The binder in this run covers a mostly helical face of a nucleotidyltransferase from Flammeovirga. That surface has a nonpolar strip of isoleucine, phenylalanine, methionine and leucine, bordered by charged side chains. The binder is an 83-residue minibinder with two helices joined by a long, aspartate-rich loop.

Every structure and outcome here comes from a model's prediction, not from an experiment.

Target sequence: MDNFKELRWRERFQDLSKSFNKLEVALKRDHSDEIIRAGIIQFFEMTFELSWKTLKDYLESEGYEVKSPRATIQQAYQISVIKEGHQWIDALNKRNLMAHTYDEDLSLEAIHLIEKEYILLLRDLIKFFENEQ

Starting binder: SLEDPLYIVEMLLDFNPDFLRHLLLDDDDDYFYDDDDDDDDDDDDPDDDDDYDDPDDSAYLIKNYLYKLRYFSNEYKRLKAQQ

Computed backbone of the complex, before any changes:
Amino acid sequence: MDNFKELRWRERFQDLSKSFNKLEVALKRDHSDEIIRAGIIQFFEMTFELSWKTLKDYLESEGYEVKSPRATIQQAYQISVIKEGHQWIDALNKRNLMAHTYDEDLSLEAIHLIEKEYILLLRDLIKFFENEQ
Amino acid sequence: SLEDPLYIVEMLLDFNPDFLRHLLLDDDDDYFYDDDDDDDDDDDDPDDDDDYDDPDDSAYLIKNYLYKLRYFSNEYKRLKAQQ
Repeated sequence: MDNFKELRWRERFQDLSKSFNKLEVALKRDHSDEIIRAGIIQFFEMTFELSWKTLKDYLESEGYEVKSPRATIQQAYQISVIKEGHQWIDALNKRNLMAHTYDEDLSLEAIHLIEKEYILLLRDLIKFFENEQ
Repeated sequence: SLEDPLYIVEMLLDFNPDFLRHLLLDDDDDYFYDDDDDDDDDDDDPDDDDDYDDPDDSAYLIKNYLYKLRYFSNEYKRLKAQQ
């Protein structure tokens, strides 16, 4: 077991949790406001980035070798750290699209998916890490 | 009272350097691994073609994140001046 990776995933998990809480607060606000929508998307991108990087460090501390977000998600699914591999890949693709393209209709679609689907993926992963601490 | 966009922007601007490092971490310089990851006999990897090492996505995310901080800082000043 790699002690550096174990220390780093625990530290990153603290920041992941903080970012997730901010995302939850933002999702409760009125989505008709453009600044609130921009904030929701920003908190999602931050939380998603922290989630796969924490997951990568965790998996490497457990002896797995993963080098990319997609490989990280696939390995996590194979060992049952996450349950919804296809939804996680969809969230990865959506995060990448939002990072490269700004479009109001894309933003509204993304916020709907974050609220109804992706927040559940992130919450379940956070619960997994809480149990591993 | 009603929540407003100012509160969201305040949450976005409430960062510290350690948070940003964990978010954007490129730690090639933080450690020197001896690389004693003594691969337990996996020398015959058939081509687990790990070419998804795409630094452009990470660099773009960093640039995009910094640009968004500037945007939110300007919106904070605008909103504060109105209230």

Each variant is made from, and compared with, the current lead, which at first is the starting binder. Changes are always in the binder, and the residues they touch belong to the target.

## Variant 1: Y31E

Tyr31 sits in the binder's loop, with no lasting target contact. Would you expect Y31E to destabilise the complex?

Result: No, predicted stability stays about the same, and the lead stands. Glu31 finds no partner either, although the binder's Asp30 gains a salt bridge to the target's Lys5.

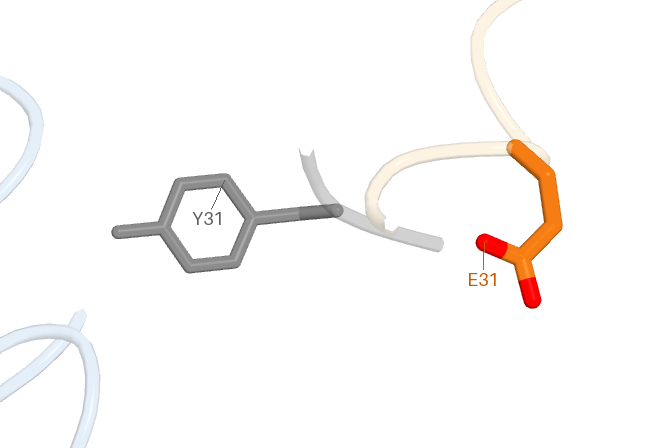
Y31E with the old binder overlaid on the new pose: old side chain gray, new one orange, and no target residue (blue in these close-ups) near enough to draw. Each close-up shows one of several predicted models, with close polar atoms joined by dashes; only those that persist from model to model count as bonds in the text.

## Variant 2: I8V, F15A, K68L

In the first helix, Ile8 rests against the target's Ala26 and Arg29, while Phe15 has no regular partner. In the second, Lys68 hydrogen-bonds to Gln42 and forms a salt bridge with Glu45. Would I8V, F15A and K68L together tighten or loosen the grip?

Result: Loosen it greatly, the model predicts, so the lead stays. No reliable binding pose emerges. Leucine cannot make lysine's polar bonds and the other changes remove nonpolar bulk, but their shares cannot be separated here.

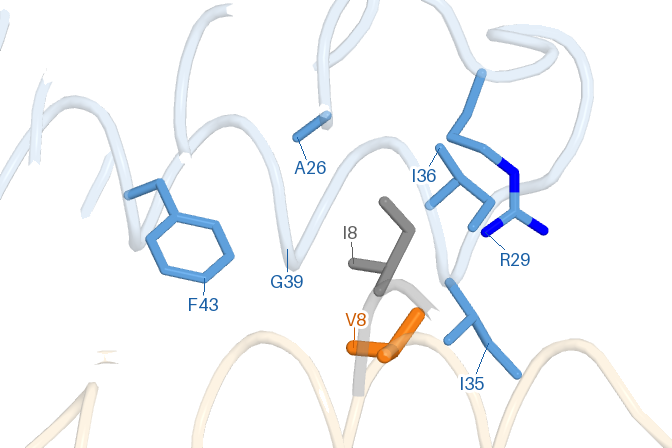
I8V among the target's Ala26, Arg29, Ile36 and Phe43.

## Variant 3: F15Y, F19A, L24A

All three sit in the first helix. Phe15 lacks a steady contact, Phe19 lies against the target's Asp15, Ser19, Met46 and Leu50, and Leu24 just grazes Lys53. What verdict would you give F15Y, F19A and L24A?

Result: Strongly unfavourable; predicted binding falls sharply and the variant is dropped. The model cannot place the binder with confidence. Losing the Phe19 ring from a nonpolar patch is a plausible cause, though it is not tested alone.

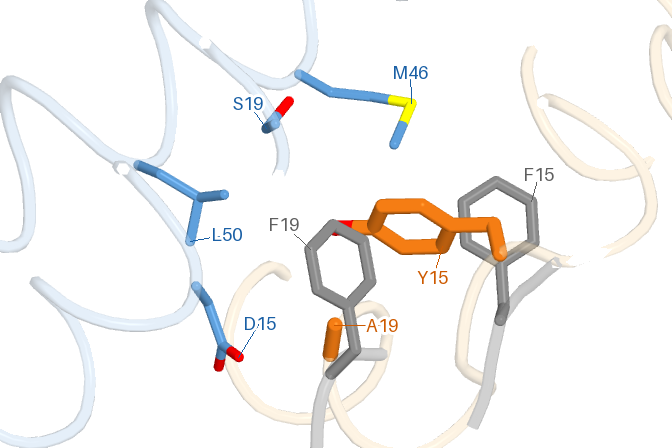
F19A and F15Y, with the target's Asp15, Ser19, Met46 and Leu50.

## Variant 4: D38E

Asp38, in the loop, makes no sustained contact. Does D38E compromise recognition of the target?

Result: No, modelled recognition is essentially unaffected, and the lead is kept. Glu38 preserves the charge and also stays unengaged. Elsewhere, the binder's Leu61 settles against the target's Glu49.

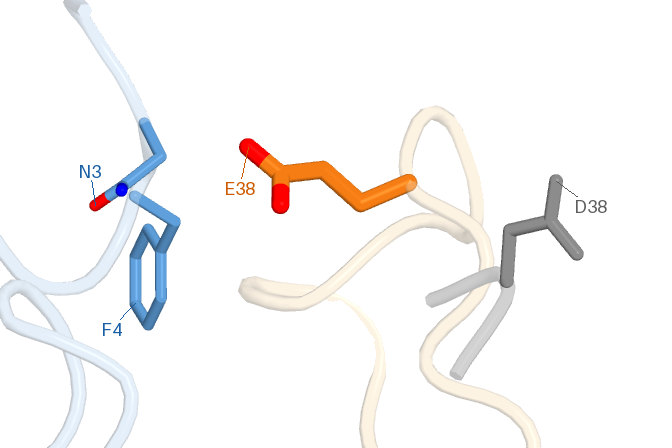
D38E near the target's Asn3 and Phe4, with the old binder overlaid on the new pose.

## Variant 5: I8V

Ile8 leans on the target's Ala26 and Arg29. Does I8V on its own reduce affinity?

Result: No, predicted affinity is about level, so Ile8 stays. The shorter valine only brushes Arg29, Ile36, Gly39 and Phe43. This suggests that variant 2 suffered from F15A, K68L or the combination.

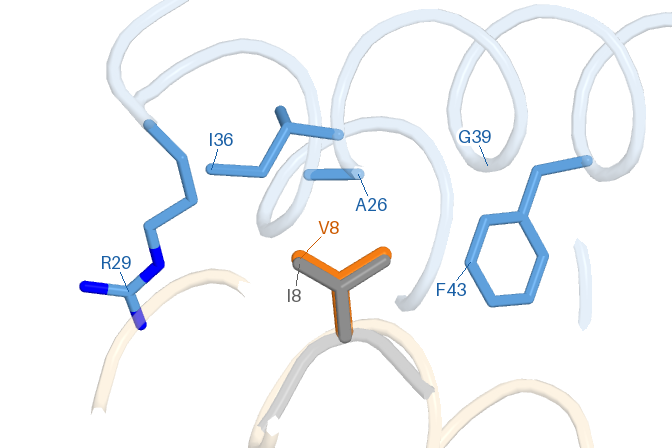
I8V beside the target's Ala26, Arg29, Ile36, Gly39 and Phe43.

## Variant 6: Y52F

Tyr52 is a loop residue without a regular target partner. Does binding get worse or better when Y52F removes its hydroxyl?

Result: Most likely neither, and the lead is unchanged. Phe52 is equally uninvolved. The binder's Asp27 gains a salt bridge to the target's Lys5, while its Glu75 leaves the target's Ile35.

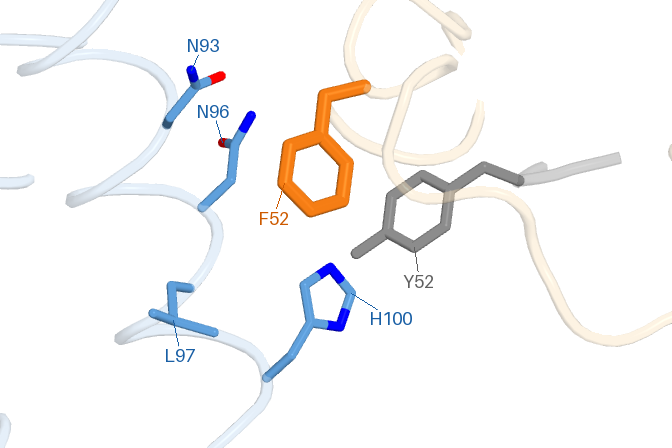
Y52F with the target's Asn93, Asn96, Leu97 and His100, the old binder overlaid on the new pose.

## Variant 7: L23F, Y33F, K68R

Leu23, in the first helix, nestles against the target's Met46, Glu49 and Leu50, and has a backbone hydrogen bond with Lys53. Loop residue Tyr33 has no steady partner, and Lys68 bonds to Gln42 and Glu45. Would you expect L23F, Y33F and K68R to destabilise the complex?

Result: No, the complex is likely stabilised, and this becomes the current lead. Phe23 and Arg68 keep their predecessors' contacts, and Phe33 remains free. The binder's Leu61 gains the target's Glu49, while its Tyr65 loses Gln42. A ring may fill the nonpolar patch better, and arginine offers more ways to hydrogen-bond, but no single change can claim the credit.

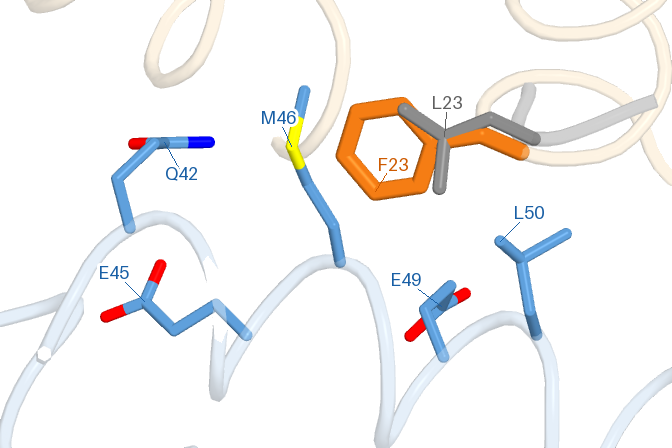
L23F with the target's Met46, Glu49 and Leu50.

## Variant 8: I8V, H22D, Y65I

Ile8 now touches the target's Ala26. His22, in the first helix, lies against Glu11 and Arg12, with a hydrogen bond to Asp15 and a backbone one to Arg12. Tyr65, in the second, rests on Met46. Would I8V, H22D and Y65I tighten or loosen the grip?

Result: Loosen it, by prediction, so the lead holds. The pose shifts. Val8 keeps Ala26, and Ile65 reaches Gln42, Glu45 and Met46, but Asp22 has no lasting contact. The binder's Phe19 also slips off the target's Ser19 and Met46. Losing histidine's bonds may contribute, though all three changes arrive together.

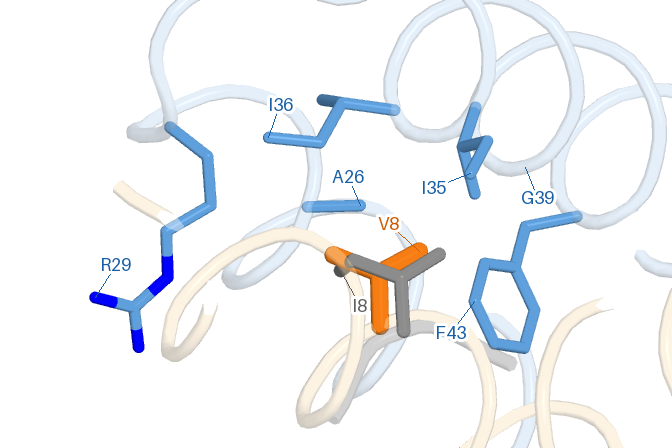
I8V with the target's Ala26, Arg29, Ile35 and Ile36.

## Variant 9: P5V

Pro5, near the start of the first helix, sits against the target's Ile35. What verdict would you give P5V?

Result: Strongly unfavourable; computed binding drops a long way, and the change is discarded. Val5 still touches Ile35, so its own contacts do not explain the fall. Elsewhere new contacts form, but others go, including hydrogen bonds from the binder's Asp14 and Tyr60 to the target's Lys22 and His100. Valine, branched close to the backbone, may suit this helical turn poorly.

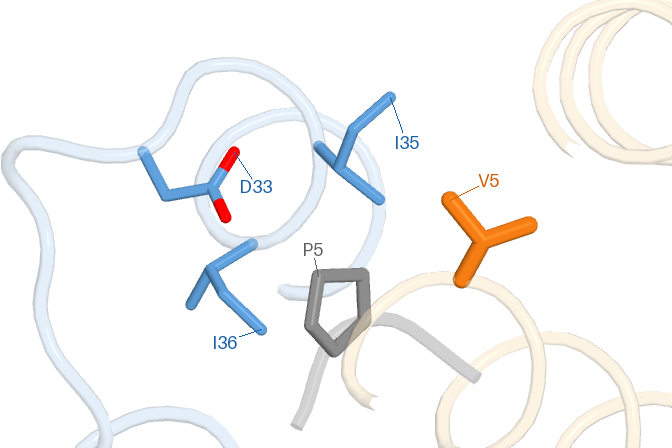
P5V beside the target's Asp33, Ile35 and Ile36.

## Variant 10: P5Q

The lead still has Pro5 against the target's Ile35. Does P5Q compromise recognition?

Result: No, predicted recognition improves, giving a new lead. Gln5 keeps Ile35 and adds packing and a hydrogen bond with Asp33. The pose shifts, bringing the binder's Phe15 onto the target's Ser19 and Leu50, while backbone hydrogen bonds with the target's Lys22 are lost. Glutamine probably suits this edge because it is comfortable in a helix and has a polar tip that proline and valine lack.

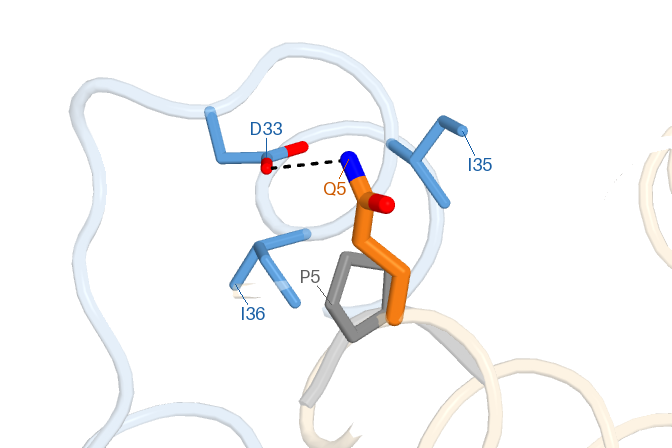
P5Q beside the target's Asp33, Ile35 and Ile36.

## Variant 11: N64Y

Asn64, in the second helix, only skims the target's Ala99. Does N64Y reduce affinity?

Result: No, it raises predicted affinity, and this variant takes the lead. Tyr64 lies against Ala99 and Glu45 and hydrogen-bonds to the latter. The binder's Tyr65 also meets Glu45, while its Arg68 gives up the salt bridge there. Tyrosine seems to span a gap that asparagine cannot, offering a ring for packing and a hydroxyl for the acid.

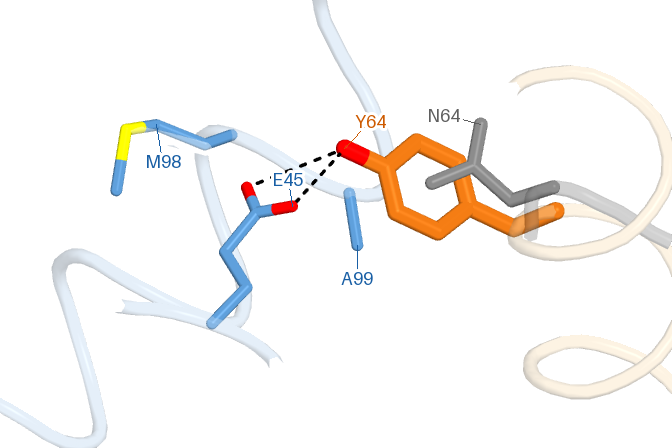
N64Y with the target's Glu45, Met98 and Ala99.

## Variant 12: D50N

Loop residue Asp50 has no persistent contact. Does binding get worse or better when D50N removes its charge?

Result: Most likely neither, so the lead remains. Asn50 stays clear of the target too, which probably makes this charge dispensable.

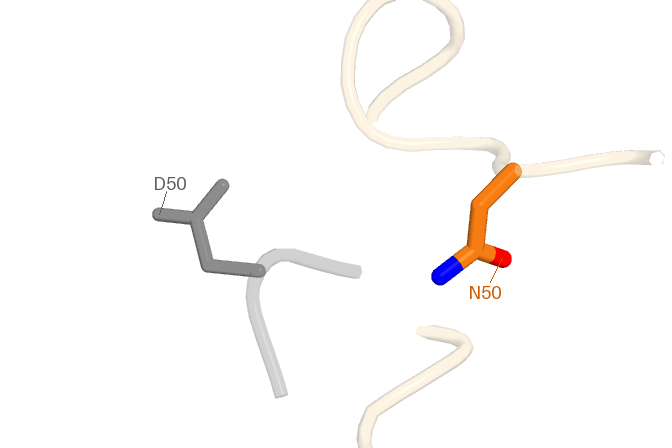
D50N with the old binder overlaid on the new pose and no target residue close enough to show.

## Variant 13: H22E

His22 now hydrogen-bonds to the target's Arg12 and Asp15 and lies against both, as well as Leu50. Would you expect H22E to destabilise the complex?

Result: Yes, the complex is likely destabilised, and His22 is kept. Glu22 retains the packing and forms a salt bridge with Arg12, but puts a negative charge beside Asp15. Histidine can donate and accept hydrogen bonds, which probably suits these oppositely charged neighbours better than an acid does.

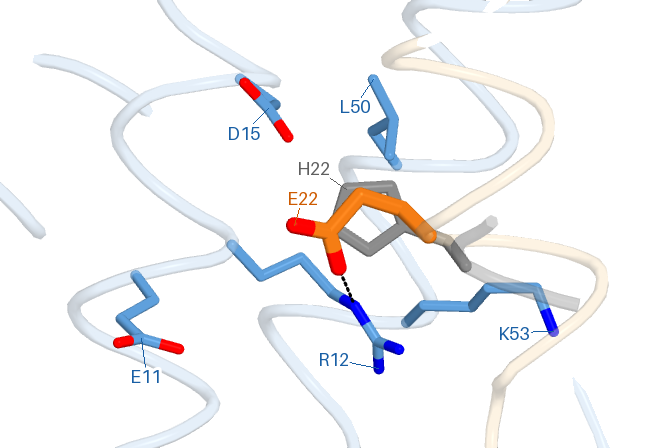
H22E among the target's Glu11, Arg12, Asp15 and Leu50.

## Variant 14: H22D, D38E, D54L

His22 links the target's Arg12 and Asp15 and touches Leu50. In the loop, Asp38 is unengaged and Asp54 grazes Pro69. Would H22D, D38E and D54L tighten or loosen the grip?

Result: Loosen it severely in the model, so the lead stays. Asp22 holds only a salt bridge to Arg12, Glu38 stays free, and Leu54 meets Leu97. The binder's Arg21 also loses its salt bridge to the target's Asp15. D38E was neutral on the starting binder, so suspicion falls on the other two.

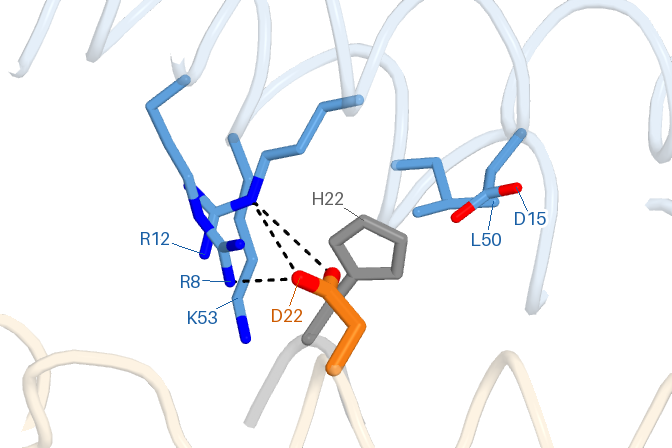
H22D with the target's Arg8, Arg12, Asp15 and Leu50.

## Variant 15: H22D, F33Y, D54L

Again His22 bonds to the target's Arg12 and Asp15, and Asp54 brushes Pro69. Phe33, in the loop, has no steady partner. What verdict would you give H22D, F33Y and D54L?

Result: Strongly unfavourable; expected binding falls steeply, and none of the three is adopted. Asp22 again pairs only with Arg12, and the binder's Arg21 again loses the target's Asp15. Tyr33 is free, while Leu54 reaches Asn96, Leu97 and His100. New salt bridges to the target's Lys5 and Arg8 evidently do not compensate.

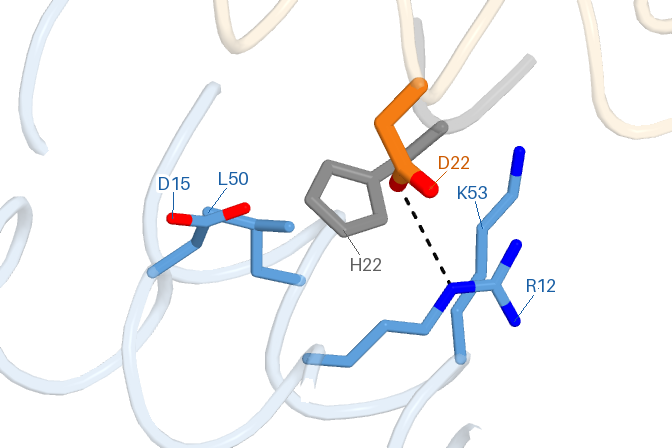
H22D with the target's Arg12, Asp15, Leu50 and Lys53.

## Variant 16: F33Y

Phe33 makes no lasting contact from its place in the loop. Does F33Y alone compromise recognition?

Result: No, computed recognition is about the same, and Phe33 stays. Tyr33 is just as detached, suggesting that the gain in variant 7 came from L23F, K68R or both.

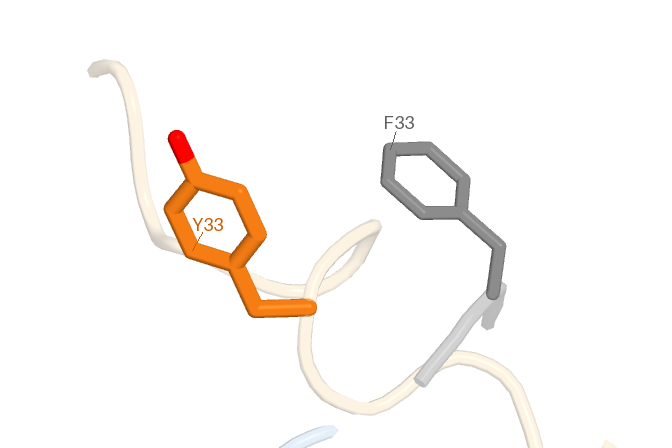
F33Y with the old binder overlaid on the new pose and no target residue within drawing range.

## Variant 17: D54L

Asp54 makes only glancing contact with the target's Pro69. Does D54L alone reduce affinity?

Result: No, predicted affinity stays roughly as it is, and so does the lead. Leu54 rests on His100 without evident benefit. Since F33Y is also neutral alone, H22D is the likely source of the large losses in variants 14 and 15. Aspartate carries the same charge as glutamate, and seems too short to keep the packing.

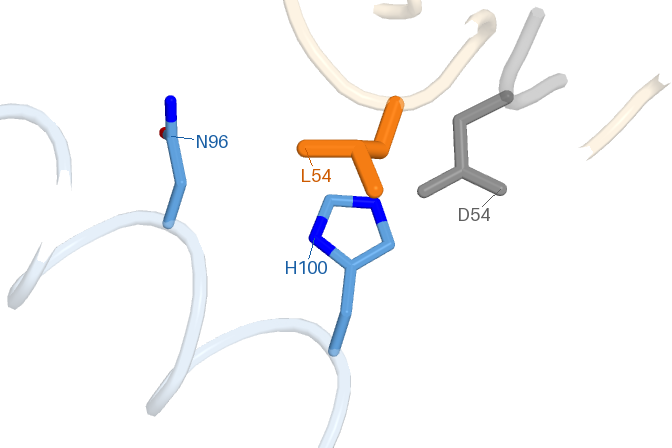
D54L near the target's Asn96 and His100, with the old binder overlaid on the new pose.

## Variant 18: Y31E

In the current lead, loop residue Tyr31 still has no regular partner. Does binding get worse or better with Y31E in this setting?

Result: Most likely neither, and the lead is retained. Glu31 remains unpaired. The binder's Asp56 gains a salt bridge to the target's Arg95, and its Tyr60 trades packing on Ala99 for a hydrogen bond to His100.

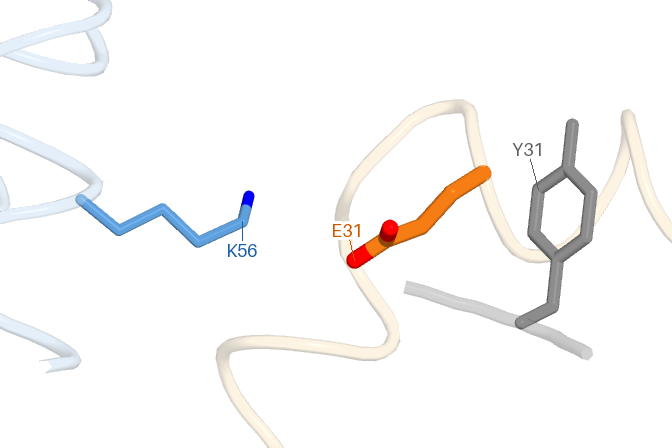
Y31E near the target's Lys56, with the old binder overlaid on the new pose.

## Variant 19: F19H, F33Y, D53G

Phe19 presses against the target's Met46, Glu49 and Leu50. In the loop, Phe33 is free and Asp53 forms a salt bridge with Arg70. Would you expect F19H, F33Y and D53G to destabilise the complex?

Result: Yes, it is likely destabilised by a wide margin, and the lead stands. His19 keeps Met46 and Leu50 but not Glu49, Gly53 loses the salt bridge, and Tyr33 stays free. Packing on the target's Ile35, Ile36 and Lys53 also slips. A polar ring on a nonpolar patch and the missing salt bridge are both plausible causes.

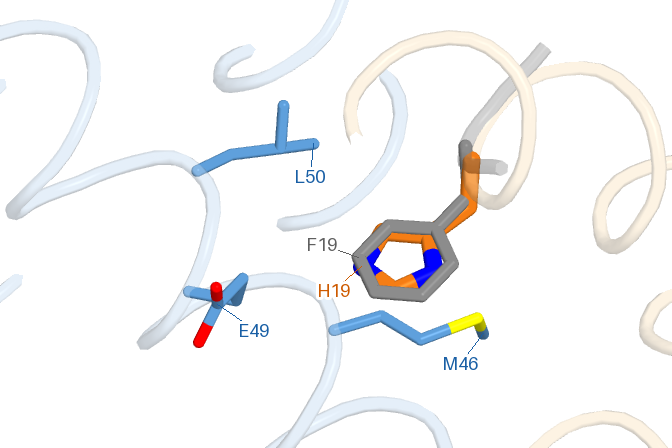
F19H against the target's Met46, Glu49 and Leu50.

## The best design

Variant 11 is the overall best, carrying P5Q, L23F, Y33F, N64Y and K68R. It is predicted to bind far better than the starting binder, with a confidently modelled interface.

Final binder: SLEDQLYIVEMLLDFNPDFLRHFLLDDDDDYFFDDDDDDDDDDDDPDDDDDYDDPDDSAYLIKYYLYRLRYFSNEYKRLKAQQ

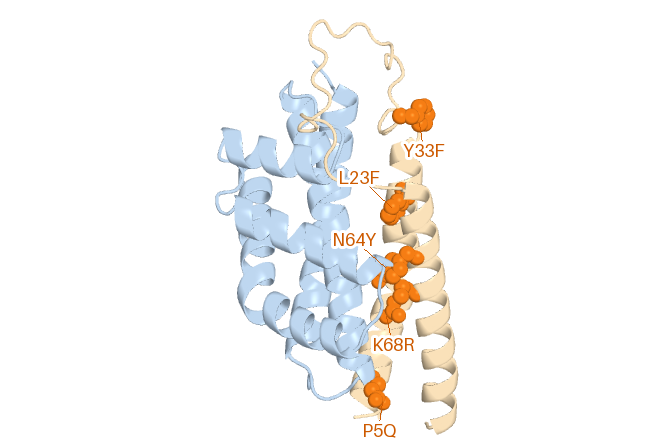
The final complex, with the target pale blue, the binder pale orange and side chains that differ from the start as orange spheres.

## What this target wants

The predictions favour nonpolar side chains along the first helix. The binder's Ile8, Met11, Leu12, Phe15 and Phe19 cover a strip running from the target's Ala26 and Ile36 through Phe43 to Met46 and Leu50, with Phe23 alongside on Glu49 and Lys53. Position 8 tolerates valine, whereas both variants that replace Phe19 fare far worse, though each carries other changes.

At the edges, they favour side chains that both pack and hydrogen-bond: Gln5 for the target's Asp33, His22 for Arg12 and Asp15, Tyr64 for Glu45 and Arg68 for Gln42. The binder's Tyr60 and Phe72 complete the second helix's footprint.

Loop acids pair with the target's Lys5, Arg8 and Arg70, and the binder's Asp53 is prudent to keep. Single changes at loop positions 31, 33, 38, 50, 52 and 54 make little predicted difference. The clearest things to avoid are valine at position 5 and an acid at position 22, where even a new salt bridge comes with weaker predicted binding.